The surface covered here is the edge of a beta strand and the helical face beside it, on an HTH AsnC-type domain-containing protein from Pseudomonadota. Every structure and every verdict on binding below comes from computation, not measurement.

Target: MNDLDRTDLKILRELAQDGRLGWRELAERINLTLTPTLRRVRRLEEEGYIQGYAARLDEGRLAGRMIAFVSVTLASQAEDVISRFEEQIALAPEVMSCFLMTGDADYSLRVVVRDLDDYHQFLTRTLTRIPGVAHIKSSFALKSILQRNAPPL

Starting minibinder: GLEMELYLERDERTGLVYTEVILSYGELEIYINFAVDTEEEARRTALKFYEERKEQVEEEERQ

Here is the predicted structure of the unmutated complex.
């Protein structure tokens, strides 16, 4: 059973905004001393509410400013076709997310590339080479309106 | 063989040419929906998609 109290939630909100926050400063913000603060953080880590700490990177400057949303439909629902597709997608660094979908397509991918020429190469070298793919439908984001980093807490 | 369909329409709100390229070969259909500034650019981009796919298909047929 999930028994997060109000103090646990405040810790999560603070660390979601600044994962390099010092433990003494965190303790002050949640009105605890250092030791009980660290105990709560360790429990949140051990129980998996905090999965780790990583830098937030500028995706557009480092990888590319073009975002493709790609819907993929497989020719068959055989387990080996599904497993092969998912294995190949995991190897493609351009794919930032991949979801199994309930709608008309089987998968929805978010792919980051530099431009349409770069997308040509991704399509040719990765998606079209995966056996069992029947449809690939690509569209591109014209504008990024909102991207959140943390769930509502 | 490899087939291409191309549909273009200028969107008056954005001023962009919305373009759909459909590439069909065997049991694989690829739909690419993108937007560029001019019809000439749309056609040039569509031809690039077609020619790269054509090269891939020809390479696969040699094997």
């Amino acid at each position: 059973m999930n028994d997060l109290d109000r103090t646990d939630l405040k810790i999560l909100r603070e660390l979601a905004q600044d994962g390099r926050l010092g433990w003494r400063e965190l303790a002050e913000r949640i009105n605890l001393t250092l030791t009980p603060t660290l105990r709560r953080v360790r429990r949140l880590e051990e129980e998996g509410y905090i999965q780790g700490y990583a830098a937030r990177l500028d995706e557009g400057r480092l990888a590319g400013r073009m975002i493709a949303f790609v819907s993929v439909t497989l020719a068959s629902q055989a387990e080996d076709v599904i497993s092969r597709f998912e294995e190949q997608i995991a190897l493609a660094p351009e794919v930032m997310s991949c979801f199994l979908m309930t709608g008309d397509a089987d998968y929805s991918l978010r792919v980051v590339v530099r431009d349409l020429d770069d997308y040509h190469q991704f399509l040719t070298r990765t998606l079209t080479r995966i056996p069992g793919v029947a449809h690939i439908k690509s569209s591109f984001a014209l504008k990024s309106i909102l991207q959140r980093n943390a769930p509502p807490l | 063989g490899l087939e291409m369909e191309l549909y273009l329409e200028r969107d008056e709100r954005t001023g962009l040419v919305y373009t759909e390229v459909i590439l069909s070969y065997g049991e694989l259909e690829i739909y690419i929906n993108f937007a560029v500034d001019t019809e000439e650019e749309a056609r040039r981009t569509a031809l690039k998609f077609y020619e790269e796919r054509k090269e891939q298909v020809e390479e696969e047929e040699r094997q």

Residues numbered above 100 belong to the target, and all others named here to the binder. The binder's third strand pairs with target Ala134, Ile136 and Ser138, while its helix lies across Asp117, His120 and Thr124. Each mutant is made from the working design, the best so far, and compared with it.

What does Glu27Asn/Glu29Trp do?

Result: It ranks better and becomes the working design. Loop residue 27 still only grazes Ala134, while Trp29 keeps glutamate's backbone hydrogen bonds and its contact with His135. Two negative charges are gone, but the contacts do not explain the gain.

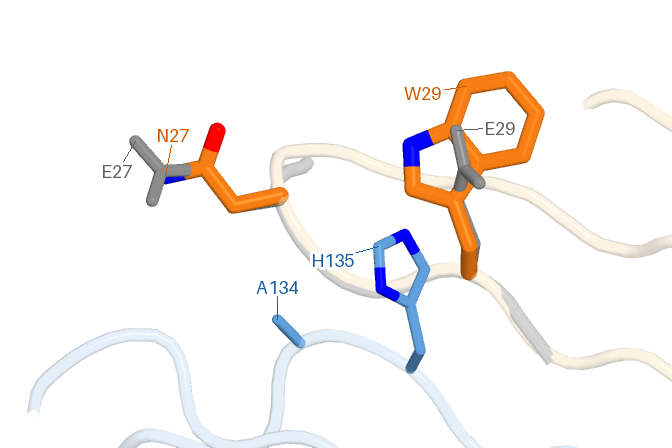
Glu29Trp/Glu27Asn near Ala134 and His135, with old side chains gray, new ones orange and target residues blue. Only one of the repeated predictions is pictured each time, with dashes for its possible hydrogen bonds; the description keeps to bonds found in a majority of the models.

How does Leu28Gln/Ile30Val/Phe34Lys/Gln56Val fare?

Result: It is predicted to bind much more weakly. Leu28, on the pairing strand, nestles among Thr128, Val133, Ala134 and Ile136; glutamine adds hydrogen bonds but loses the packing against Val133 and Ile136. Lys34 brings charge to hydrophobic Leu116 and Phe140, and Val56 cannot make the helix's hydrogen bonds to Thr124 and Thr128. Any of these could hurt.

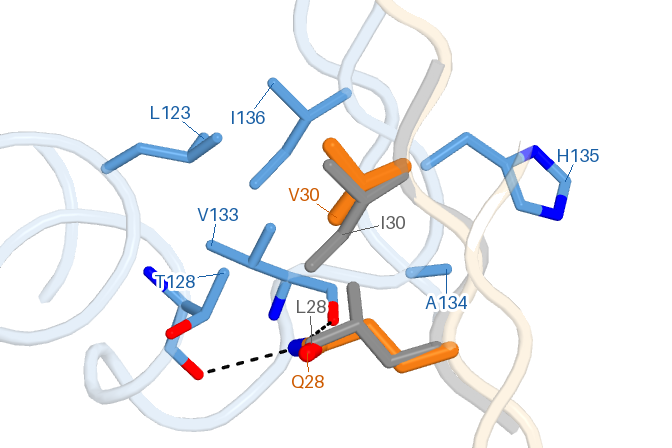
Leu28Gln/Ile30Val beside Leu123, Thr128, Val133 and Ile136.

What about Tyr18Ile/Leu28Gln/Ile30Thr/Asn33Thr?

Result: This mutant ranks far worse. Gln28 packs only against Ala134, and Ile18, on the second strand, loses tyrosine's contact with Leu142. Both threonines preserve their predecessors' contacts, so lost hydrophobic packing at 18 and 28 is a plausible cause.

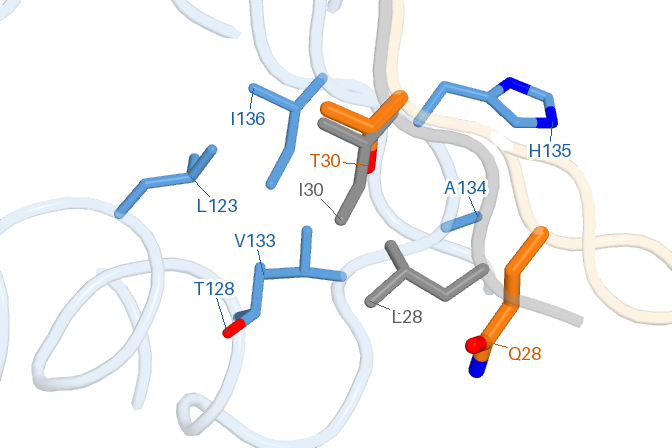
Leu28Gln/Ile30Thr with Thr128, Val133, Ala134 and Ile136.

Where does Trp29Glu/Phe34Tyr/Thr45Val/Glu52Ala land?

Result: It ranks about the same, and the working design stays. Glu29 retains the strand pairing, suggesting tryptophan is dispensable. Tyr34 still offers a ring to Leu116 and Phe140. On the helix, Val45 settles against Leu116 and Ala52 still meets His120.

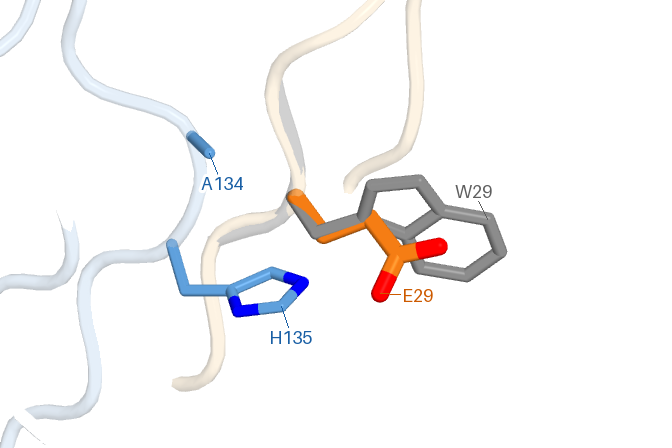
Trp29Glu next to Ala134 and His135.

What happens with Tyr31Asn/Ala35Leu/Phe49Tyr/Glu52Arg?

Result: By the model, it is less likely to bind. Asn31 keeps the strand pairing, Leu35 reaches Leu142 as Tyr18 loses it, Tyr49 adds hydrogen bonds, and Arg52 still lies against His120. Added contacts evidently guarantee nothing, and they leave this decline unexplained.

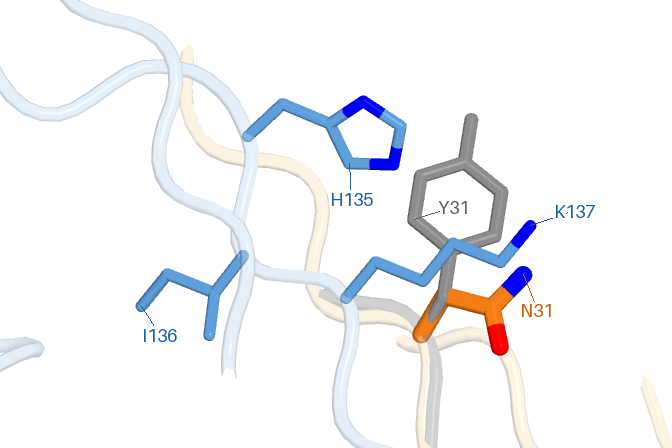
Tyr31Asn alongside His135, Ile136 and Lys137.

How does Leu28Val/Phe34Met/Glu52Met/Gln56Met compare?

Result: It ranks worse. Val28 stays hydrophobic but seems too short, merely brushing Val133 and Ala134. All three methionines pack against the target, yet Met56 gives up the hydrogen bonds to Thr124 and Thr128. Greasiness alone appears insufficient.

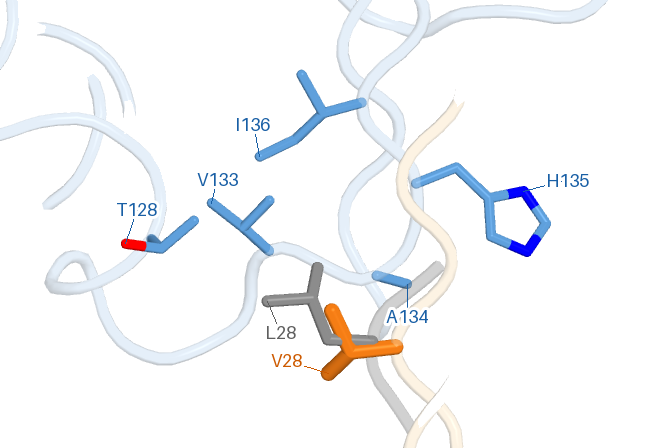
Leu28Val facing Thr128, Val133, Ala134 and Ile136.

What follows from Val36Ile/Arg53Leu?

Result: Binding is predicted to be weaker. Ile36 loses a faint touch on Leu116, while Leu53, on the helix, gains packing against Thr128. The cost may be indirect, since Tyr18 leaves Leu142 and Gln56 loses its bond to the Thr124 backbone.

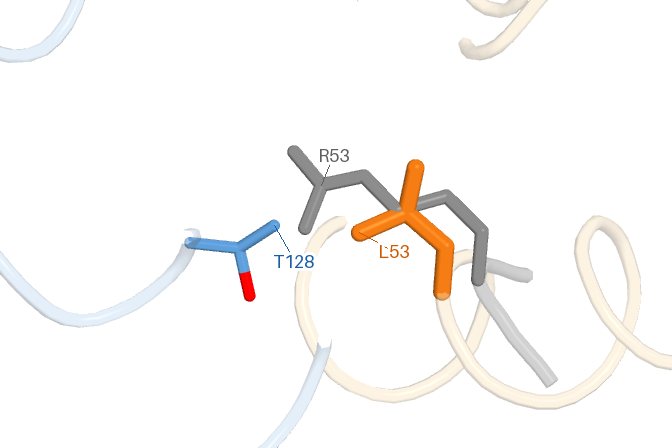
Arg53Leu near Thr128.

What does Glu12Lys/Tyr25Gly/Thr45Arg/Glu52Ser do?

Result: It is more likely to bind, by the model, and all four mutations carry forward. Arg45 packs against Leu116 and forms a salt bridge with Asp117. The small hydroxyl-bearing Ser52 hydrogen-bonds to His120 and Thr124, where glutamate only leaned on His120. Positions 12 and 25 make no lasting target contact. The helix mutations are plausible contributors, though neither is isolated.

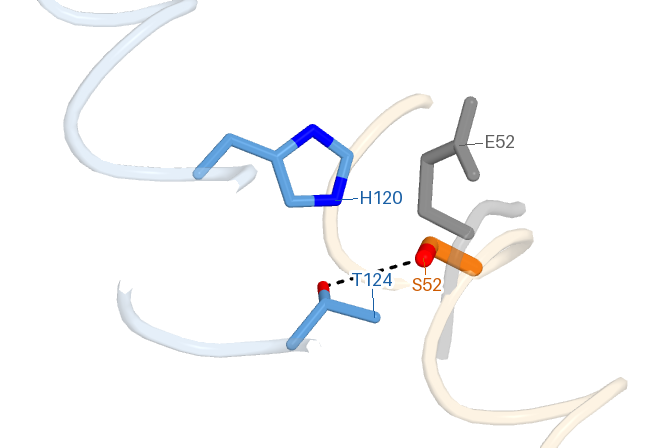
Glu52Ser with His120 and Thr124.

How does Leu28Pro/Val36Ala/Arg45Leu/Lys48Ile fare?

Result: The model predicts weaker binding. Leu45 and Ile48 remove both of the helix's salt bridges to Asp117, and Ala36 slips away from Leu116. Pro28 keeps leucine's partners, although proline generally suits strands poorly, so the blame may be shared.

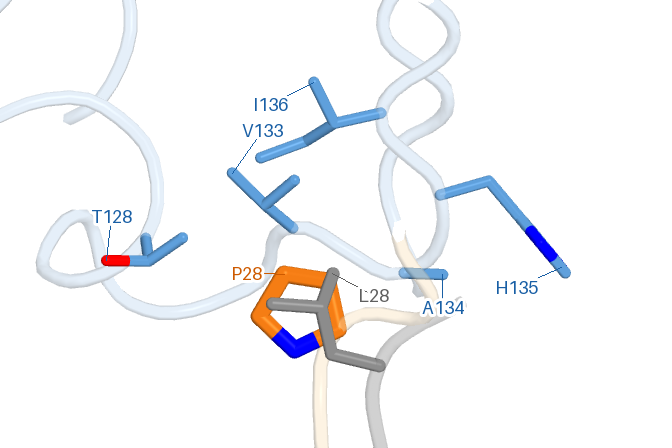
Leu28Pro among Thr128, Val133, Ala134 and Ile136.

What about Asn27Asp/Tyr31Trp/Arg45Gly/Phe49Leu?

Result: This one ranks worse. Asp27 changes little, and Trp31 keeps the strand pairing while adding contact with His135. The losses lie mainly along the helix: Gly45 has no side chain for Leu116 or Asp117 and may loosen the fold, while Leu49 no longer reaches Leu123.

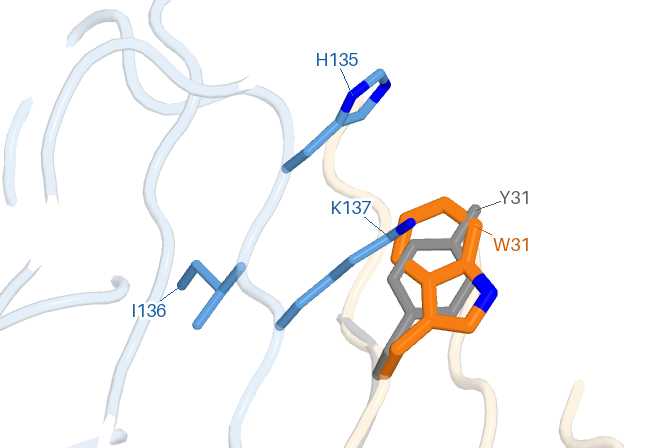
Tyr31Trp beside His135, Ile136 and Lys137.

What happens with Leu28Glu/Tyr31Val/Lys48Glu/Arg53Lys?

Result: It is far less likely to bind, by the model. No reliable placement emerges, so new contacts cannot be read. In the earlier arrangement, Glu28 would put charge into a hydrophobic patch and Glu48 would face the like charge of Asp117.

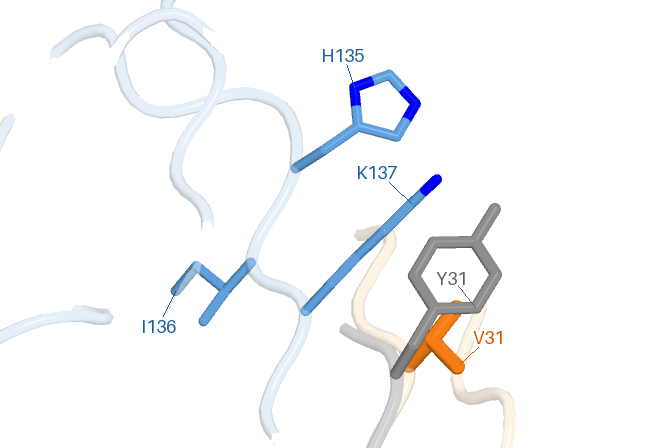
Tyr31Val laid onto the earlier design's pose, with His135, Ile136 and Lys137.

Where does Leu28Asn/Ile30Tyr/Phe34Trp/Ser52Leu land?

Result: It ranks much worse. Polar Asn28 keeps only Ala134, and Leu52 forfeits serine's hydrogen bonds. Tyr30 reaches Thr128, His135 and Ile136 in place of Leu123, and Trp34 keeps phenylalanine's partners, but the larger rings evidently do not compensate.

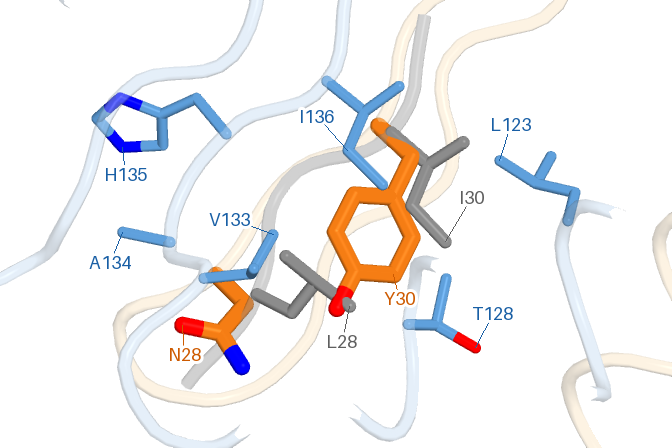
Leu28Asn/Ile30Tyr near Leu123, Thr128, Ala134 and Ile136.

How does Leu16Tyr/Ile32Gln/Arg45Tyr/Gln56Leu compare?

Result: Predicted binding is far weaker. On the pairing strand, Gln32 trades hydrophobic contact with Phe140 for a hydrogen bond to His120, probably a poor exchange. Leu56 drops glutamine's hydrogen bonds, Tyr45 packs without a salt bridge, and Tyr16 loses a slight contact with Leu142.

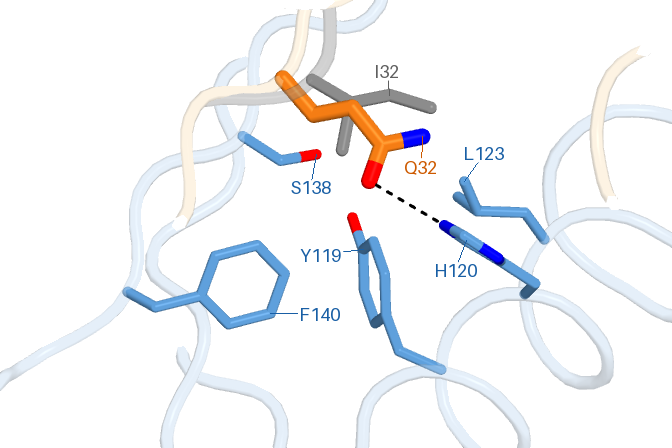
Ile32Gln with His120, Ser138 and Phe140.

What follows from Glu3Lys/Leu8Ile?

Result: The ranking is essentially unchanged, and neither mutation is kept. Both sit on the first strand, with no lasting target contact before or after.

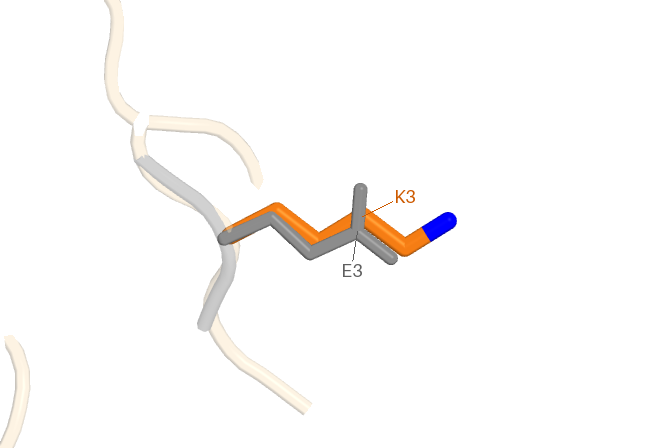
Glu3Lys, with no target residue close enough to be drawn.

What does Trp29Glu/Arg45Val do?

Result: It is about as likely to bind, by the model, so the working design stands. Glu29 again preserves the strand pairing. Val45 still packs against Leu116 but has no salt bridge to Asp117, suggesting that arginine's bridge matters little.

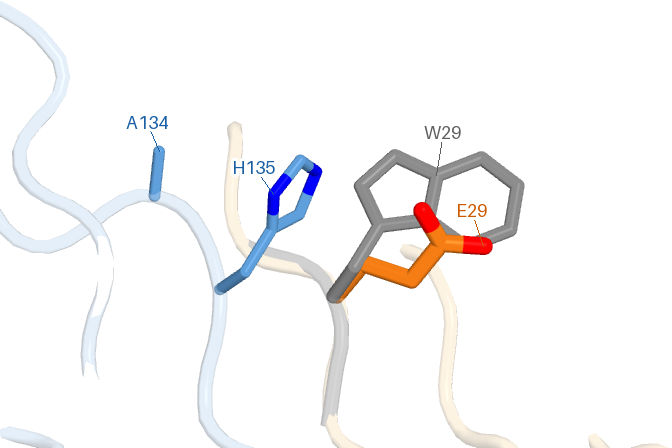
Trp29Glu by Ala134 and His135.

How does Glu9Arg/Tyr18Phe/Glu40Ala/Arg45Glu fare?

Result: It is predicted to bind more tightly and becomes the working design. Phe18 keeps a ring on Leu142, and positions 9 and 40 have no steady target partner. Glu45 retains Leu116 but sits near Asp117, which should repel it. Elsewhere, Trp29 gains Lys137 and Phe49 gains Tyr119, yet the contacts give no clear explanation.

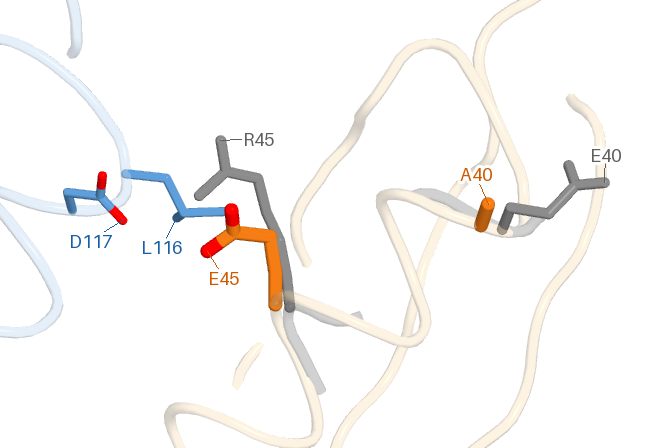
Arg45Glu/Glu40Ala with Leu116 and Asp117.

What about Leu16Thr/Phe34Val/Phe49Lys/Ser52Gly?

Result: It ranks far worse, with no trustworthy placement on the target. Val34 and Lys49 remove two rings that cover hydrophobic surface, Phe49 having spanned Leu116, Tyr119, His120 and Leu123. Gly52 also removes a hydrogen-bonding side chain. Together these could undo the interface.

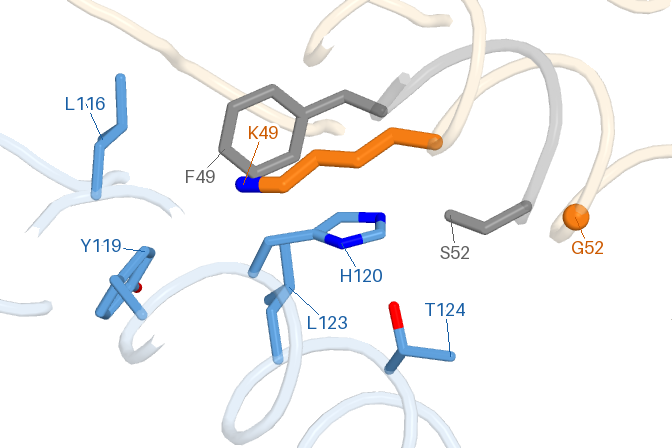
Phe49Lys/Ser52Gly laid onto the earlier design's pose, with Leu116, Tyr119, His120, Leu123 and Thr124.

The best design overall carries Glu9Arg/Glu12Lys/Tyr18Phe/Tyr25Gly/Glu27Asn/Glu29Trp/Glu40Ala/Thr45Glu/Glu52Ser. It ranks far better than the start, and its interface is predicted with confidence.

Final design: GLEMELYLRRDKRTGLVFTEVILSGGNLWIYINFAVDTEAEARREALKFYESRKEQVEEEERQ

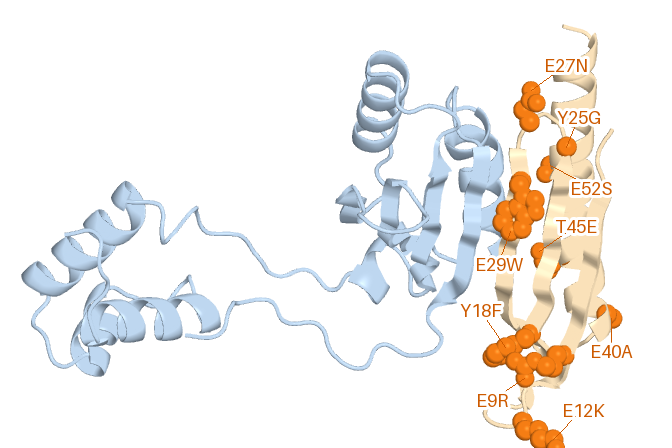
The final complex, target pale blue and binder pale orange, with side chains that differ from the start as orange spheres.

Because mutations always come in groups, lessons about single positions remain inferences. The predictions favor a strand whose backbone at 29, 31 and 33 pairs with target Ala134, Ile136 and Ser138, flanked by hydrophobic side chains. These are leucine at 28 for the Val133 and Ile136 patch, isoleucines at 30 and 32, phenylalanine or tyrosine at 34 for Leu116 and Phe140, and a ring at 18 for Leu142.

Along the helix, they favor Lys48 opposite Asp117, Phe49 against Tyr119 and Leu123, a small residue such as serine at 52, and Gln56 hydrogen-bonding to Thr124 and Thr128. Positions 29 and 45 accept varied side chains, though 45 seems to need one that touches Leu116. The predictions argue against polar or shortened replacements for Leu28, charge in place of Phe34 or Phe49, loss of the positive charge at 48, and hydrophobic substitutes for Gln56.